Designing a helical minibinder against a Thermotogota hydrolase

The site on this hydrolase from Thermotogota poses a mixed chemical problem: its helices present nonpolar and aromatic side chains among glutamates, an aspartate and lysines. A binder has to cover the greasy surface without leaving the neighbouring charges buried and unpaired. The structures and binding effects described here may be plausible, but all are computed rather than measured.

Target: MYIFVDYDGTLVKNSEEKFMKTYFSILSRKVKLPIEKIFNLVMDSIYEITKIEDPSKNLFERFLESISKKTGKSKDYWYNIFLDFYKNEFDELRKIIKVNKKLTNFIKNSNYKFIFASNPLFPEIAVKKRIDFANLSPENFFYIATMENSHYAKPNPKFFAEILEKIGVAADKCLMIGDTENDKASEKVGIKFINVNNFKPELIKIYFEKYFS

Starting binder: SELEKLKKGAKETLKIINALMKGIKDVVKMMDEIGPTEELEELFDFLFSQLFLYKKLYYLYQFAIGKAEQ

In silico complex, binder last:
């Protein structure tokens, strides 16, 4: 049985807003652009790649194309900037992370197959560090959604459908644990949504037992 | 028209975003000149929160405009 798990507001207690404020403060220092300018550039490119579908290219390729076009700087320039940022300065974000210990302990101590289903707006190098910030490791996950392996973002149901196809699993053998309407989009492909605020390990067991009996 | 109302709303939202971006720039400049204070940091946090909110609203307008133009 498979459990899709969101990150912000789910594995970690931090809101997306607080994380993004700190993220862009650090990135602004790295790239030596005013925080409001780098925020606007990145967010506009993220919006573009989530709204315009092109399944021939993954979200990271499309992000680099978008920000390159908006700035006149090459894709290689931005690739190297973000790679170096995620390798180094991104570590500063660890200190603001508040881990959801109930959920992370459940992941460590159960035999379910967990799927890291954060919105795939970070490349693999950053996703692995976000997992580490939550006191987890990549081995705790059967599948990890990243910009490089994804072509769609939440709340597009195709995000969930792409993962189901890749792992070869029926939706009725899956749950989604998250905190927002973006995560509830899993139900459009038949994956039951559980709000993290209602999460209890015994409820997960009861839900899956009706499919084992 | 419905499309014209959406485009007007998006344009007004963009004006607010630009004003928030200027406000953030001005607060950062003040903190560079006189040092960060609790009051300046709180103002920065407020302005960034508003910028984040209005960017989301702007994207909702752009989505609705795109649907109306189909």
């Amino acid at each position: 049985m498979y459990i899709f798990v969101d990150y912000d507001g789910t594995l970690v207690k931090n809101s997306e807003e607080k994380f993004m404020k700190t993220y862009f403060s650090i990135l602004s220092r790295k790239v030596k652009l005013p925080i409001e300018k780098i925020f606007n550039l990145v967010m506009d490119s993220i919006y573009e790649i989530t709204k315009i579908e092109d399944p021939s290219k993954n979200l990271f390729e499309r992000f680099l194309e978008s920000i390159s076009k908006k700035t006149g700087k090459s894709k290689d320039y931005w690739y190297n900037i973000f790679l170096d940022f995620y390798k180094n300065e991104f570590d500063e974000l660890r200190k603001i992370i508040k881990v959801n210990k109930k959920l992370t302990n459940f992941i460590k101590n159960s035999n379910y197959k967990f799927i890291f289903a954060s919105n795939p707006l970070f490349p693999e190098i950053a996703v692995k560090k976000r997992i580490d910030f939550a006191n987890l490791s990549p081995e705790n996950f059967f599948y990890i959604a990243t910009m490089e392996n994804s072509h769609y973002a939440k709340p597009n149901p195709k995000f969930f459908a792409e993962i189901l196809e890749k792992i070869g699993v029926a939706a009725d053998k899956c749950l989604m644990i998250g905190d927002t309407e973006n995560d509830k989009a899993s139900e459009k492909v038949g994956i039951k949504f559980i709000n993290v605020n209602n999460f209890k390990p015994e409820l997960i067991k009861i839900y899956f037992e009706k499919y084992f009996s | 028209s419905e499309l014209e109302k959406l485009k007007k709303g998006a344009k007004e939202t963009l004006k607010i975003i630009n004003a928030l971006m200027k406000g953030i720039k001005d607060v950062v400049k003040m903190m560079d000149e006189i040092g960060p204070t609790e009051e300046l940091e709180e103002l920065f946090d407020f302005l960034f929160s508003q910028l984040f909110l209005y960017k989301k609203l702007y994207y909702l307008y752009q989505f609705a405009i795109g649907k109306a133009e189909q």

The binder meets the site mostly through its second helix, with Met21 and Ile24 contributing from the first. Each candidate is made from, and compared with, the best design so far.

The first candidate combines K56H and Y59F in the second helix. Binder Lys56 only grazes target Glu16, while binder Tyr59 rests on target Met43 and Tyr47 and hydrogen-bonds to Met43 and Asp44. The predicted consequence for complex formation is a loss. His56 finds no lasting contact, and Phe59 keeps the packing but lacks the hydroxyl for hydrogen bonding. Either substitution could be responsible.

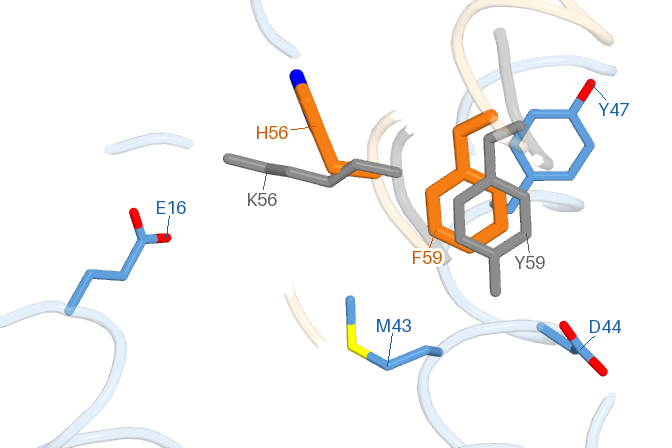
Y59F and K56H near target Glu16, Met43, Asp44 and Tyr47, with old side chains gray, new ones orange and target residues blue. Dashes in these pictures mark polar contacts in a single prediction; the text follows the consensus of the predictions, so the two can differ.

F48E replaces a second-helix ring that lies against target Met20, Lys21, Ile35 and Phe39. Should it be adopted, the target is predicted to be held far more weakly. No reliable binding arrangement emerges, probably because a carboxylate is costly to bury in this largely nonpolar patch.

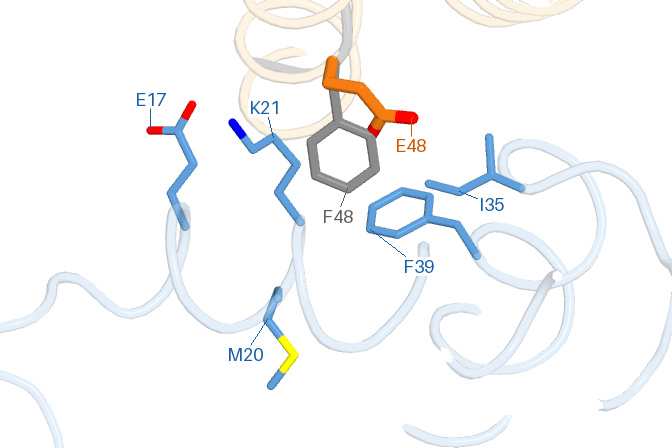
F48E overlaid on the earlier pose, with target Met20, Lys21, Ile35 and Phe39.

F48Q puts a neutral amide in place of the same ring. The modelled complex is likely far looser than with the best design so far. Again the binder cannot be placed with confidence, suggesting that the trouble goes beyond charge to the loss of a large hydrophobic surface.

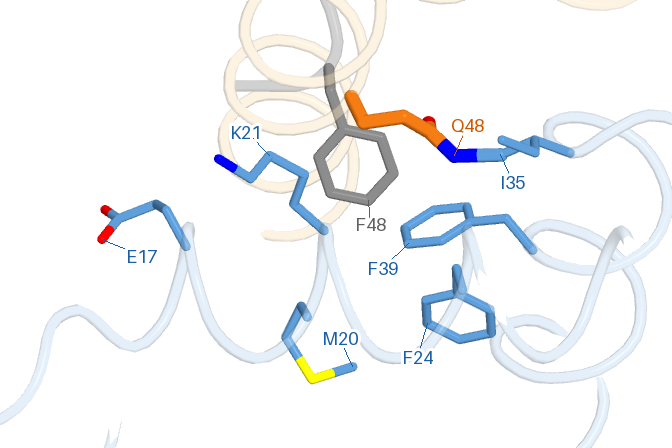
F48Q beside target Met20, Lys21, Phe24, Ile35 and Phe39.

One turn along, F52M alters the binder ring that contacts target Glu16, Glu17, Met20 and Phe39. The predicted effect on complex formation is a large loss. The model settles on no dependable pose. Methionine is hydrophobic too, but may be too slender and flexible for this spot.

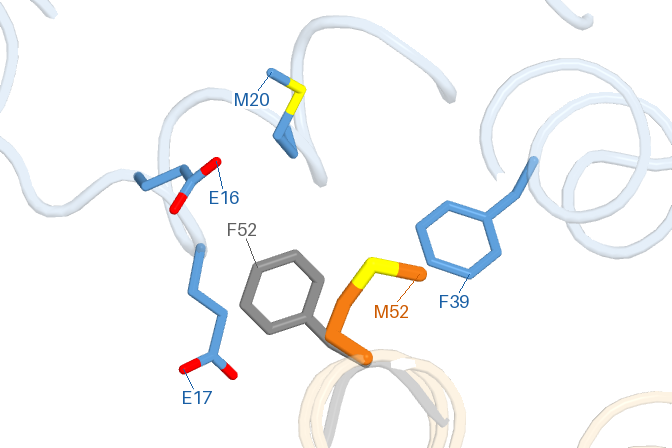
F52M overlaid on the earlier pose, with target Glu16, Glu17, Met20 and Phe39.

I24H is paired with K56H. Binder Ile24 leans on target Glu36, and binder Lys56 brushes target Glu16. With both adopted, the target is expected to be held much more weakly. The binder's placement becomes uncertain, so neither histidine can be singled out.

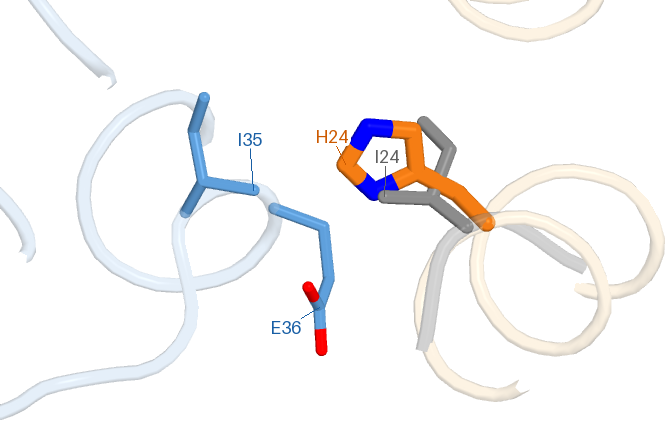
I24H overlaid on the earlier pose, with target Ile35 and Glu36.

D45W removes a second-helix aspartate that packs against target Lys21 and forms a salt bridge with it. The resulting complex is predicted to be far looser. Trp45 touches target Lys21 and Ile35, but the bridge is gone and binder Phe52 loses contact with target Glu17. The bulky indole may disturb how the helix sits.

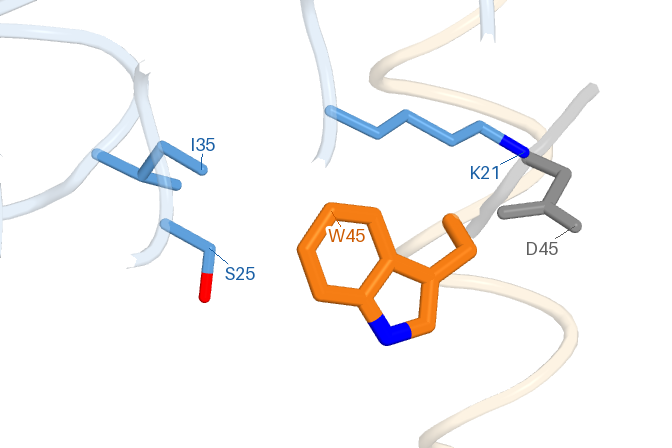
D45W beside target Lys21, Ser25 and Ile35.

M21Y changes a binder residue resting on target Glu36 and Asn40. The computed consequence for binding is essentially no difference. Tyr21 meets target Met43 instead, in a different pose, so this says little about whether tyrosine suits the original spot. Methionine stays.

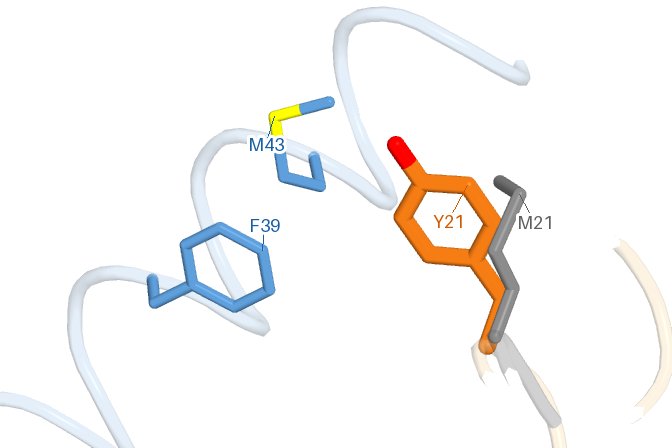
M21Y near target Phe39 and Met43, with the old binder overlaid on the new pose.

Y59Q replaces the tyrosine that packs and hydrogen-bonds around target Met43, Asp44 and Tyr47. Should it be adopted, the predicted hold on the target weakens. The binder shifts, leaving Gln59 just within reach of target Glu16 and Thr180. An amide can hydrogen-bond, but apparently cannot stand in for the ring.

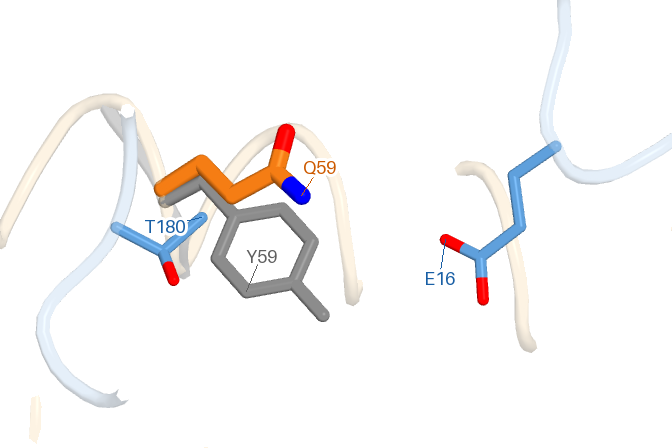
Y59Q near target Glu16 and Thr180, with the old binder overlaid on the new pose.

D45S shortens the binder's salt-bridge partner for target Lys21. The modelled complex is likely about as tight as with the best design so far. Ser45 makes no persistent contact and the pose changes. The bridge thus seems dispensable, which points to bulk as tryptophan's problem. Aspartate is retained.

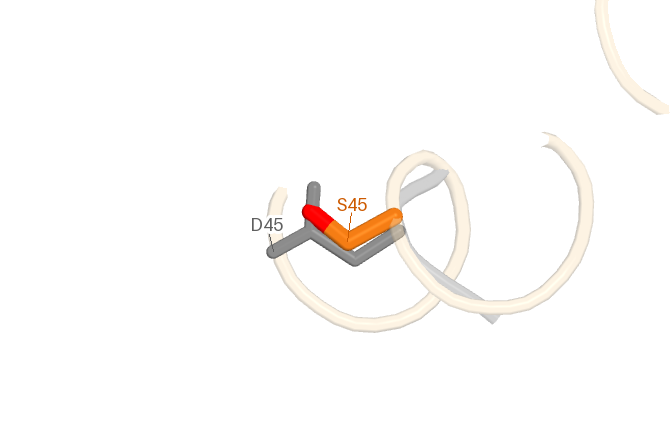
D45S, with the old binder overlaid on the new pose and no target residue close enough to draw.

F52L returns to the ring lying against target Glu16, Glu17, Met20 and Phe39. Its predicted consequence for complex formation is a gain. Leu52 reaches the same partners, although binder Ser49 loses its hydrogen bond to target Glu17. Perhaps a compact, branched side chain fits better than either a ring or flexible methionine. F52L is carried forward.

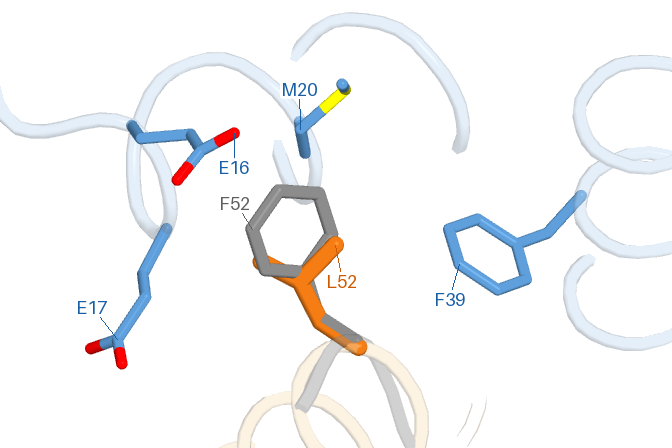
F52L among target Glu16, Glu17, Met20 and Phe39.

Y59F now comes with F63D. Binder Tyr59 still engages target Met43, Asp44 and Tyr47, while binder Phe63, in this design, only skims target Tyr47 and Lys51. With both adopted, the target is predicted to be held far more tightly. Phe59 keeps its packing on Met43 and Tyr47. Asp63 forms a salt bridge with Lys51 and both packs against and hydrogen-bonds to Tyr47, including through backbone. Binder Ser49 regains its bond to target Glu17, and binder Lys55 reaches target Met43. A carboxylate plausibly suits this lysine and tyrosine better than a loosely placed ring, but neither substitution is tested alone. Both are carried forward.

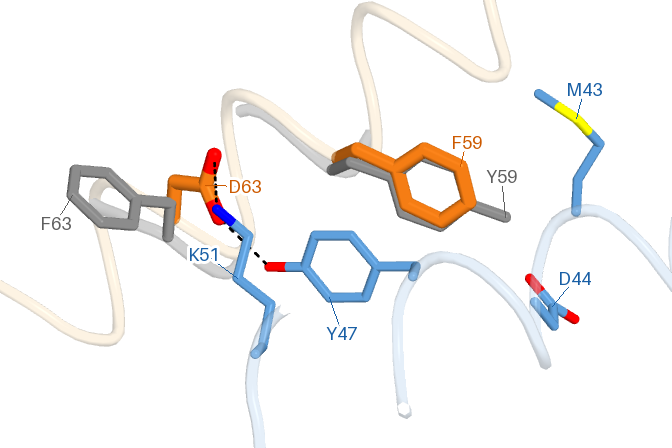
Y59F and F63D beside target Met43, Asp44, Tyr47 and Lys51.

M21L and F59N alter the methionine on target Glu36 and Asn40 and the ring on target Met43 and Tyr47. The modelled complex is likely much looser than with the best design so far. Leu21 keeps only Glu36, and Asn59 only Tyr47. Binder Ser49, Leu52 and Lys55 also lose interactions. Thinner packing on both helices may explain the result.

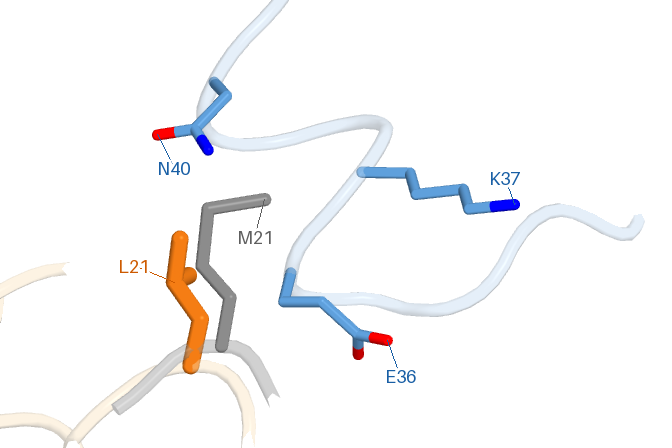
M21L beside target Glu36, Lys37 and Asn40.

I24R puts a positive charge where the binder's isoleucine touches target Glu36. The predicted consequence for binding is a large loss. Despite the prospect of a salt bridge, no trustworthy pose results. Together with the histidine candidate, this suggests that the position prefers a nonpolar side chain.

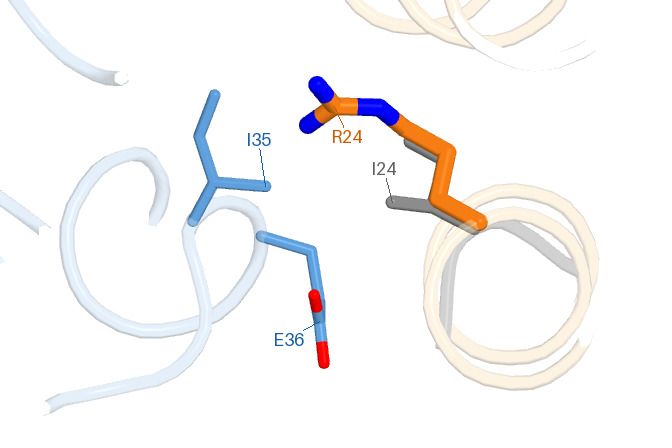
I24R overlaid on the earlier pose, with target Ile35 and Glu36.

K15A trims a first-helix lysine that has no regular contact with the target. Should it be adopted, the target is expected to be held far more weakly. Ala15 makes no lasting contact either, yet binder Leu52 loses target Glu16 and binder Asp63 loses a hydrogen bond to target Tyr47. The contacts do not explain this distant effect.

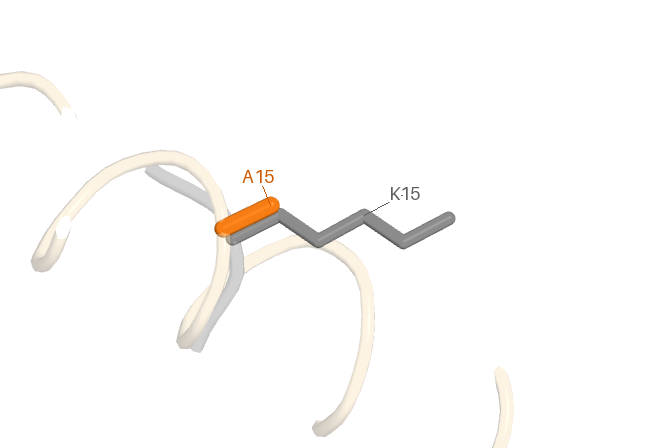
K15A, with no target residue close enough to draw.

M21K and L52Y change the methionine on target Glu36 and Asn40 and the leucine on target Glu16, Glu17, Met20 and Phe39. This complex is predicted to be looser. Lys21 touches only Glu36, while Tyr52 adds a hydrogen bond to Glu16 and packing on target Met43. Binder Ile24, Ser49 and Asp63 each give up an interaction, so local gains may be outweighed elsewhere.

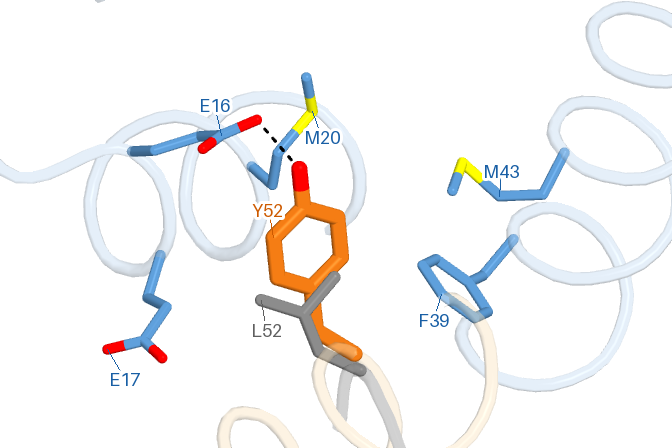
L52Y among target Glu16, Glu17, Met20, Phe39 and Met43.

L52W and F59I replace that same leucine and the ring on target Met43 and Tyr47. The computed effect on complex formation is a large loss. In a different pose, Trp52 keeps target Glu16, Glu17 and Met20 but loses Phe39, and Ile59 merely grazes target Glu16, Asp179 and Thr180. Crowding at binder position 52, the missing ring at 59, or both could be the cause.

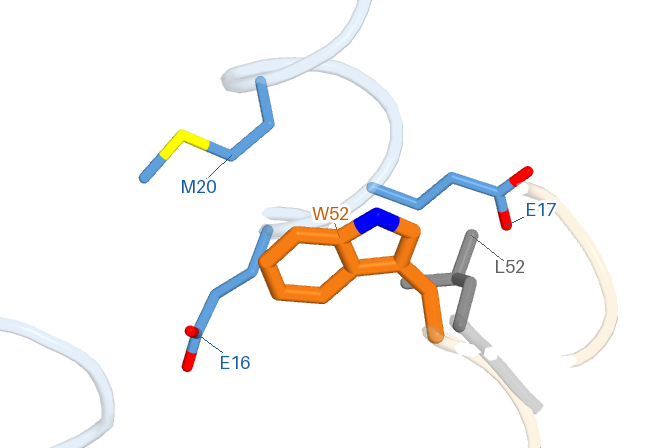
L52W near target Glu16, Glu17 and Met20, with the old binder overlaid on the new pose.

The best design overall carries F52L, Y59F and F63D. It has a confidently modelled interface and is predicted to bind far better than the starting binder.

Final binder: SELEKLKKGAKETLKIINALMKGIKDVVKMMDEIGPTEELEELFDFLFSQLLLYKKLYFLYQDAIGKAEQ

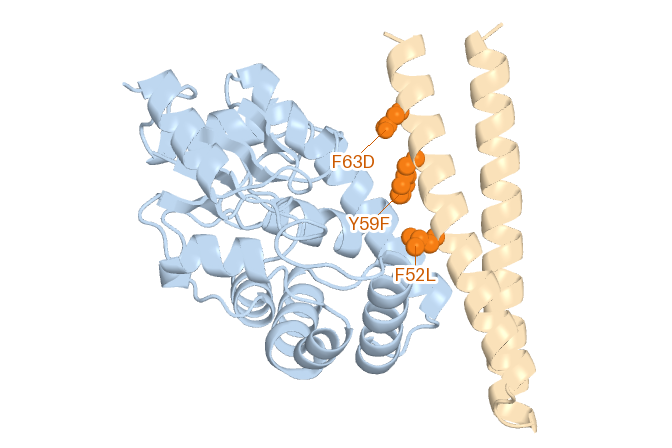
The final complex, with the target pale blue, the binder pale orange and the side chains that differ from the start as orange spheres.

The predictions favor a hydrophobic stripe along the binder's second helix: Phe48 over target Met20, Ile35 and Phe39, a compact leucine at 52, and an aromatic ring at 59 against target Met43 and Tyr47. Binder Phe44 and Leu51 extend this stripe, though neither is varied. Around it, the favored design pairs charges, with binder Asp63 meeting target Lys51, binder Lys55 meeting target Asp44, and binder Lys56 meeting target Glu16. On the first helix, the predictions favor keeping Ile24 and Lys15, and no tested replacement improves on Met21. They argue against polar side chains at binder positions 24 and 48, methionine at 52, amides at 59 and a bulky residue at 45.